Tuning an antibody against a wheat GRF-type protein

The starting design was an antibody Fv set against a GRF-type domain-containing protein from Triticum. The structures and effects described here come from a prediction model, and real binding could differ.

Target: MSSGSHGSSASSRFRSGGTSPIPYRVHPMDYEPSVNCYCGRKAPLLTSWTDANPGRRYLCCSRATQGCGFWRWFDPRASPYLRQLLLDLRSKIVRMEGKNALLHMSLEQALCKARR

Starting design: VH: EVQLVESGGGLVQPGGSLRLSCAASGFTISSANMTWVRQAPGKGLEWVSYISGGGGNTYYADSVKGRFTISRDNSKNTLYLQMNSLRAEDTAVYYCARATTGEPKRTMVVWGQGTLVTVSS VL: DIQMTQSPSSLSASVGDRVTITCQASQDIEEALNWYQQKPGKAPKLLIYDAEDLHTGVPSRFSGSGSGTDFTFTISSLQPEDIATYYCQQIYGRALTFGQGTKVEIK

The predicted pose of the binder on its target:
Amino acid sequence: MSSGSHGSSASSRFRSGGTSPIPYRVHPMDYEPSVNCYCGRKAPLLTSWTDANPGRRYLCCSRATQGCGFWRWFDPRASPYLRQLLLDLRSKIVRMEGKNALLHMSLEQALCKARR
Amino acid sequence: EVQLVESGGGLVQPGGSLRLSCAASGFTISSANMTWVRQAPGKGLEWVSYISGGGGNTYYADSVKGRFTISRDNSKNTLYLQMNSLRAEDTAVYYCARATTGEPKRTMVVWGQGTLVTVSS
Amino acid sequence: DIQMTQSPSSLSASVGDRVTITCQASQDIEEALNWYQQKPGKAPKLLIYDAEDLHTGVPSRFSGSGSGTDFTFTISSLQPEDIATYYCQQIYGRALTFGQGTKVEIK
């Protein structure tokens, strides 16, 4: 499940593996020139957040379970330094989002008790 | 635990037909990318066929195109390979494998034990 | 279909030796190249995916490199349990073609 889920319905169809801490700054379909998957549809430009390829953009088939298996890396591999930095930042964001969720639950519980 | 078990191999005459089965457990086959890979005795691995999750895309090696059909039965959680017009060069151990979706893409991380098909007069 | 040419077809080396296997694709496949190990009578086992990424649980003596058309698989210090046949596989195209394999033996 993606963290930082603003505008989530369209974004969820284009998720990579791993946690995605950053919403797309540019919509996955708003790049040029177009690249088509094997199905003949424009491939979305997405960002991976897996341990191996954090922050690395790729093109894939837009169909979920019916996908044609098309995959092309858009960016080269990051240096080991940059890869580790991005993983550390991803971990920090996940931890902070967990803390915010717990605080939100505590606030809702306090408001519910105060009402009675 | 994820497992794949092939069955249906055996001896068949040239021109005959055979259907291989691959029973999956520990995951739902309908959402998985699945493949068949064969290996003739003493020879290397040869990719045979691929089916995407949901079954929307199938691909075949040129050597089997038009003769083999990959399919699945989601209610039985089972992958099939229908092999028609069999030839001596189709003699091999047939493996089914689950391929990853997303990242890494189409990487065969789970393999069955294989089933032997012998095509001989 | 994309053809994969693997070399050598076989090799013998001593325990502790560095072993290198190469794979050449008939076209640019970026990094879409996997390496598998197969021991006699067993199903293949994934070692490396996307040219250089080690699969979980695979010893660090195994490594891969390359992009485009030329790829290298290395065992930094050959162990007795590494006797096997090794295969590359391209995953770039519709077909998922293998190299013909390299048999590795101990002298």

Numbering runs sequentially along each chain. Antibody residues are marked HC (heavy chain) or LC (light chain), and unmarked residues are the target's.

CDR-H2 lay along the target's Thr65 to Cys68 loop, while CDR-H3 rested on Gly69, Trp71 and Trp73. Acidic residues from CDR-L1 and CDR-L2 gathered around Arg77, and CDR-L3 met Tyr38 and Arg72.

1. LC Y92N replaced a CDR-L3 tyrosine that leaned on Arg72 and hydrogen-bonded to it and Tyr38. The design scored below the start, and the model could not place it reliably. Asparagine probably lacked the reach and flat surface that let tyrosine lie against an arginine.

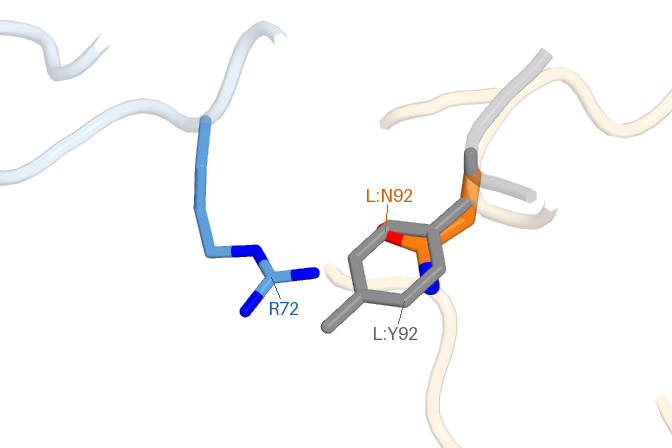
LC Y92N near Arg72, with the old side chain gray, the new one orange and target residues blue. Only one of the repeated predictions is pictured each time, with dashes for its possible hydrogen bonds; the description keeps to bonds found in a majority of the models.

2. HC G53S and LC E31L came together. HC Gly53 in CDR-H2 grazed Thr65 and Gln66, while LC Glu31 in CDR-L1 formed salt bridges with Arg56 and Arg77. Predicted affinity fell sharply, with no dependable pose. Leucine cannot balance those positive charges, though the serine may also have contributed.

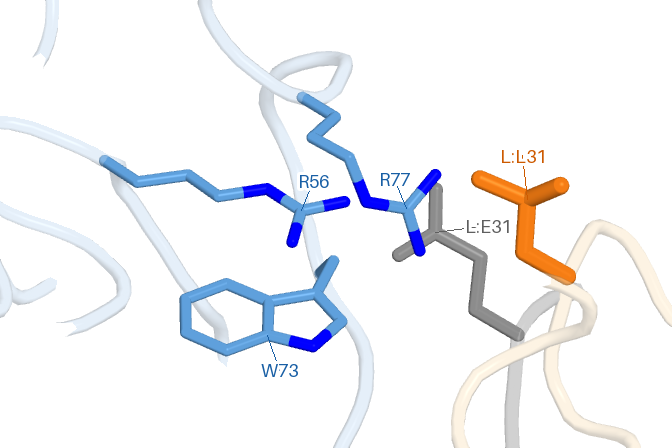
LC E31L beside Arg56, Trp73 and Arg77.

3. HC G102Y enlarged a CDR-H3 glycine that brushed Trp71, and LC E31W replaced the same salt-bridging glutamate. The pair was predicted to diminish binding greatly, and the placement was again uncertain. Lost charge was a plausible shared cause, but either bulky ring might also have crowded the interface.

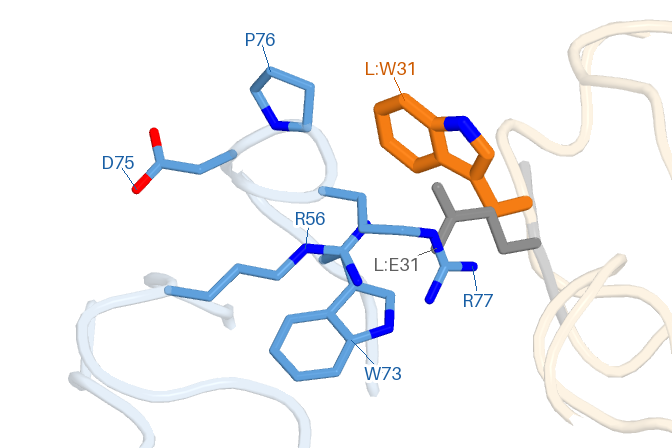
LC E31W among Arg56, Trp73, Asp75, Pro76 and Arg77.

4. HC G102T changed that lightly touching glycine alone. The modelled interaction got stronger, and this became the working design. The threonine's backbone hydrogen-bonded to Ser16. In CDR-H2, HC Tyr50, HC Ser52 and HC Asn57 gained contacts along Gln66 to Cys68, although HC Glu103 lost its bonds to Ser48 and Thr50. The benefit may have come from a reseating of the loops more than from the side chain itself.

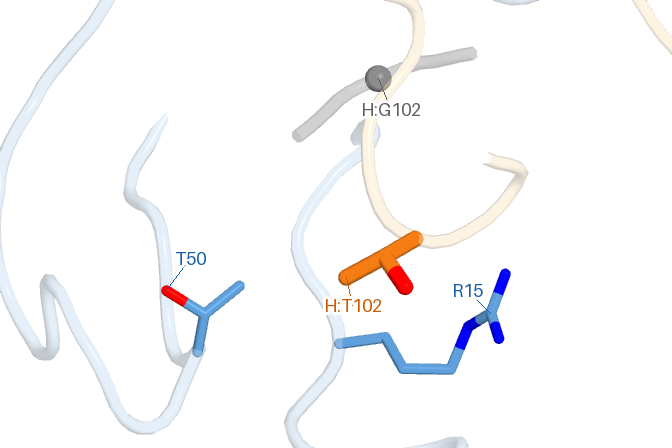
HC G102T near Arg15 and Thr50, with the old binder laid onto the new pose.

5. LC E30I removed a CDR-L1 acid at the fringe of Arg72 and Trp73, and LC D50E lengthened a CDR-L2 residue whose backbone bonded to Arg77. The result scored far below the working design and yielded no trustworthy pose. Losing a charge or displacing one could each have upset the fit to this basic patch.

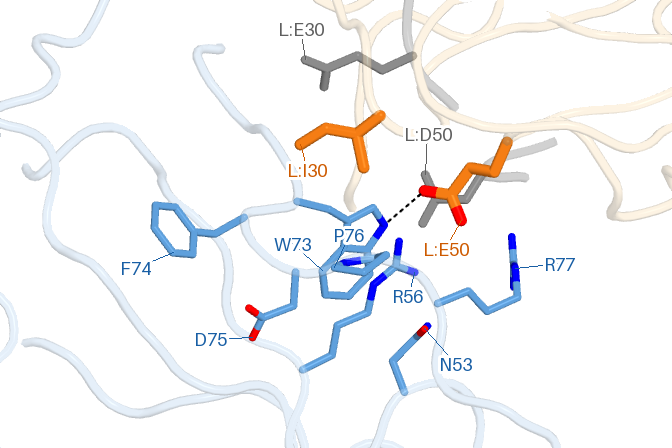
LC D50E and LC E30I near Asn53, Arg56 and the stretch from Trp73 to Arg77.

6. HC P104N replaced a CDR-H3 proline nestled against Cys60, Ala64, Thr65 and Trp71. Predicted affinity fell. Of those partners, asparagine kept only Trp71, and several CDR-H2 contacts slipped. Proline's rigid, nonpolar ring likely both filled this spot and steadied the loop.

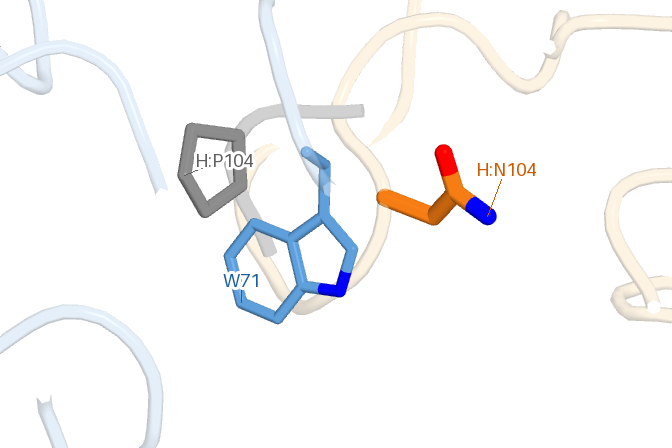
HC P104N beside Trp71, with the old binder laid onto the new pose.

7. HC Y50N and LC R94H altered residues resting on Cys68 and Tyr38, respectively. The modelled interaction got weaker. The histidine still lay against Tyr38, but the asparagine made no lasting contact and other CDR-H2 contacts loosened. That suggested the missing tyrosine was the costlier change, though neither was tested alone.

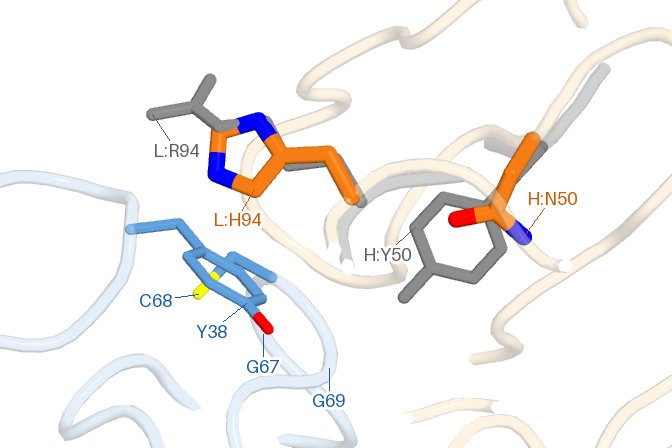
HC Y50N and LC R94H with Tyr38, Gly67, Cys68 and Gly69.

8. HC S52N enlarged a CDR-H2 serine that fitted against Gln66 and Gly67 and bonded to the Gln66 backbone. This was predicted to diminish binding considerably. Asparagine bonded to the backbone of both residues, yet the close packing disappeared, and HC Tyr50 no longer rested on Cys68. A small side chain apparently let the loops sit closer, which mattered more than added hydrogen bonding.

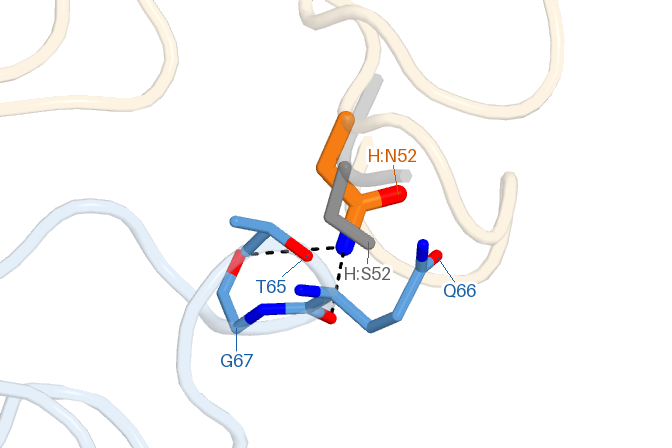
HC S52N against Thr65, Gln66 and Gly67.

9. HC G54K and HC Y59R put positive charges into CDR-H2, where the glycine had skimmed Thr65 and Gln66 and the tyrosine had covered Cys68. The pair scored below the working design. Lysine made closer contact with Thr65 and Gln66, but arginine only grazed Tyr38 and Cys68. The lost ring, or extra positive charge near an arginine-rich target, may have outweighed the gain.

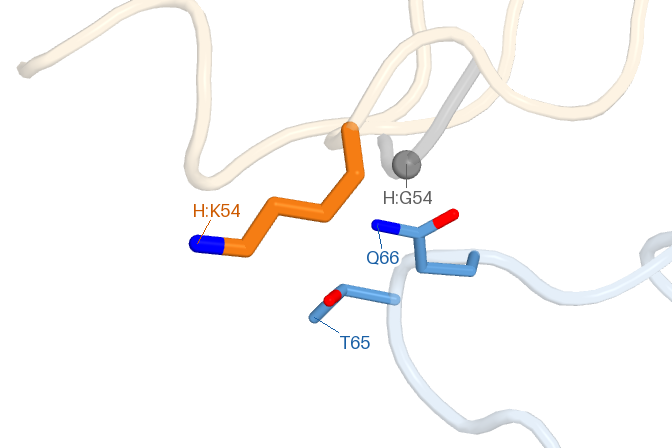
HC G54K beside Thr65 and Gln66.

10. HC Y59L replaced the same tyrosine on Cys68, while HC E103Y replaced a CDR-H3 glutamate touching Ser16, Thr50 and Trp71. Predicted affinity dropped. The new tyrosine lay against Trp71 and Trp73 and hydrogen-bonded to the latter, but HC Pro104 lost packing and leucine hardly reached Cys68. Either change could have been responsible, although HC Tyr59 had now been removed in both of these weaker pairs.

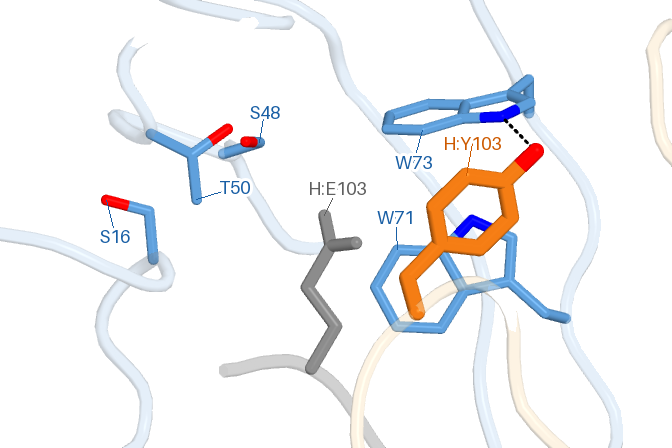
HC E103Y among Ser16, Ser48, Thr50, Trp71 and Trp73.

11. HC T101Y put a large ring at a CDR-H3 position with no consistent target contact. The modelled interaction got much weaker. Tyrosine found no stable partner either, the pose shifted, and CDR-H2 lost contacts with Thr65, Gln66 and Cys68. The bulk probably disturbed how the loops sat. HC Glu103 regained its bonds to Ser48 and Thr50, so those alone did not signal a better design.

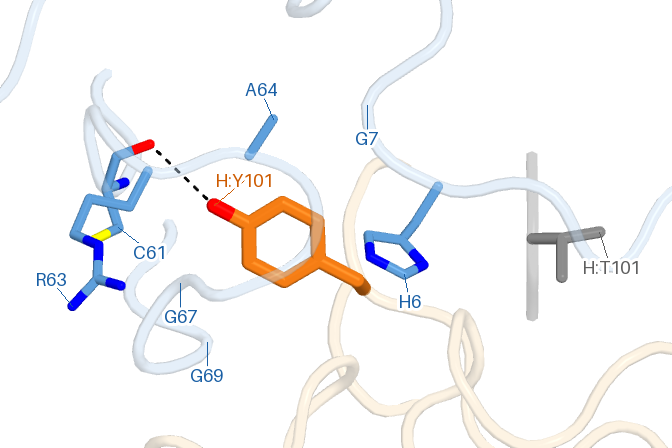
HC T101Y near Cys61, Arg63, Ala64, Gly67 and Gly69, with the old binder laid onto the new pose.

12. HC N33I changed a CDR-H1 residue resting on Thr65, and HC K105P changed a CDR-H3 lysine lying on Trp71. Together they were predicted to boost binding, and both entered the working design. Proline sat against Gly69 and Trp71, while isoleucine just brushed Gly69. HC Tyr59 reached Tyr38 and HC Thr101 met Thr65, though some CDR-H2 contacts were lost. A stiffer, less positive CDR-H3 may have helped, but the credit could not be divided.

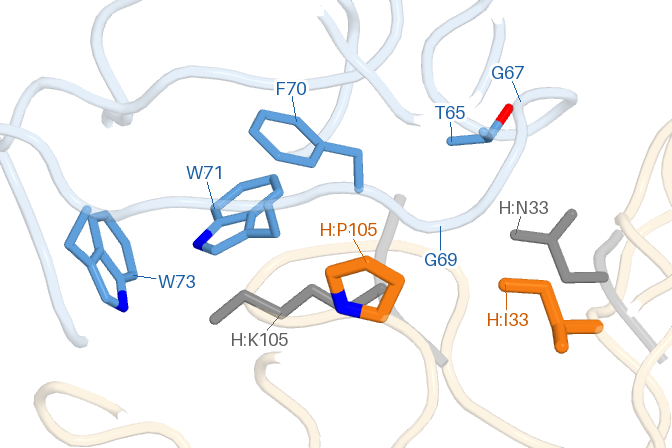
HC K105P and HC N33I near Thr65, Gly69, Trp71 and Trp73.

13. HC T102G restored glycine where threonine now only grazed Ala10 and Trp71, and LC A95E changed a CDR-L3 residue lacking regular target contact. Predicted affinity stayed about level, and the pair was not kept. Glycine brushed Trp71 and glutamate found no partner. The threonine may have mattered less in this background, unless the changes offset each other.

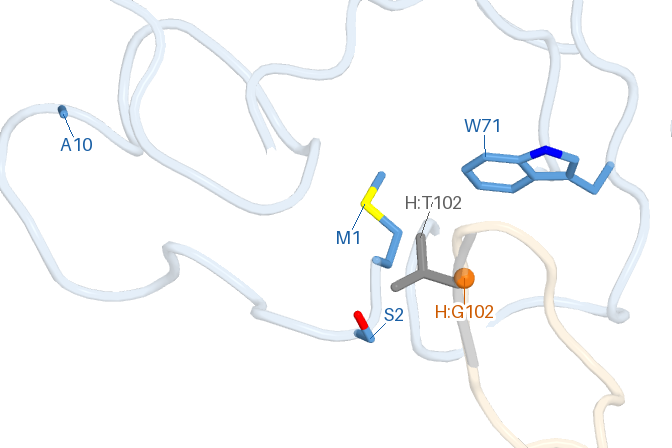
HC T102G with Met1, Ser2, Ala10 and Trp71.

14. LC G93Y added a ring to a CDR-L3 glycine whose backbone bonded to Tyr38. It scored about even with the working design, which stayed as it was. That bond gave way to a glancing touch, while LC Tyr92 gained a bond to Arg72, perhaps an even trade.

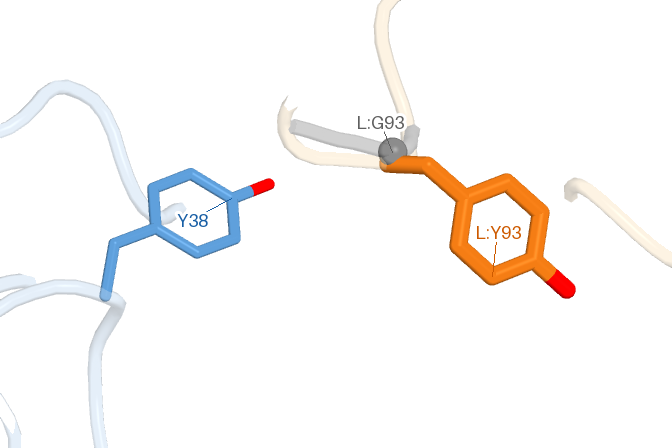
LC G93Y beside Tyr38.

15. LC D53E lengthened a CDR-L2 aspartate salt-bridged to Arg77. The modelled interaction was essentially unchanged, so aspartate stayed. Glutamate preserved the bridge and also lay against Arg77, suggesting that either acid suited this position.

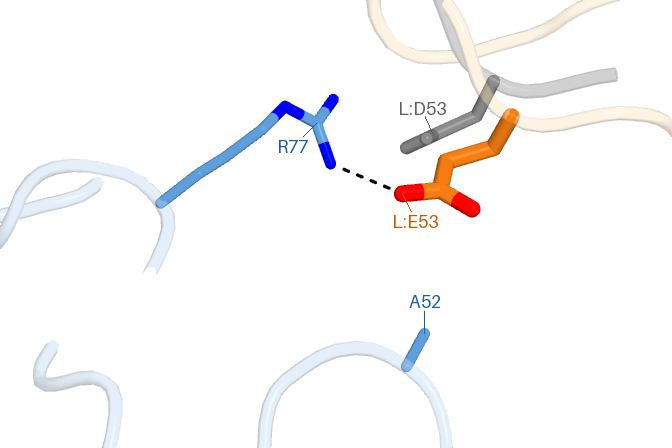
LC D53E near Ala52 and Arg77.

The best design came from trial 12 and carried HC G102T, HC N33I and HC K105P. It scored far above the start, with moderate confidence in its predicted interface.

Final design: VH: EVQLVESGGGLVQPGGSLRLSCAASGFTISSAIMTWVRQAPGKGLEWVSYISGGGGNTYYADSVKGRFTISRDNSKNTLYLQMNSLRAEDTAVYYCARATTTEPPRTMVVWGQGTLVTVSS VL: DIQMTQSPSSLSASVGDRVTITCQASQDIEEALNWYQQKPGKAPKLLIYDAEDLHTGVPSRFSGSGSGTDFTFTISSLQPEDIATYYCQQIYGRALTFGQGTKVEIK

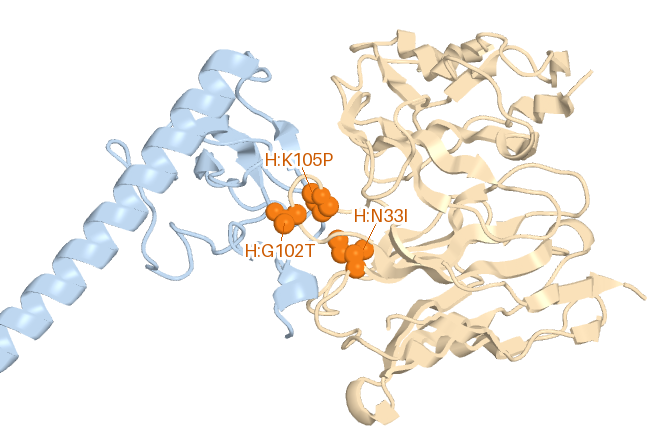
The final complex, with the target pale blue, the binder pale orange and the side chains that differ from the start as orange spheres.

The predictions favored acids facing Arg56 and Arg77: LC Glu31, LC Asp50, LC Glu52 and either acid at LC 53. They favored tyrosine at LC 92 against Arg72, and probably at HC 50 and HC 59 near Cys68 and Tyr38. Around Trp71 and Gly69, they preferred compact nonpolar packing from HC Pro104 and HC Pro105, the latter tested only alongside HC Ile33. Next door, HC Glu103 supplied hydrogen bonds to Ser48, Thr50 and Asn53.

The models argued against enlarging HC Ser52, putting a large ring at HC 101, or swapping the interface tyrosines and HC Pro104 for polar residues. Hydrophobic replacements for the CDR-L1 acids also fared poorly, though always in pairs with other changes. New contacts were not enough when the neighboring loops lost their fit.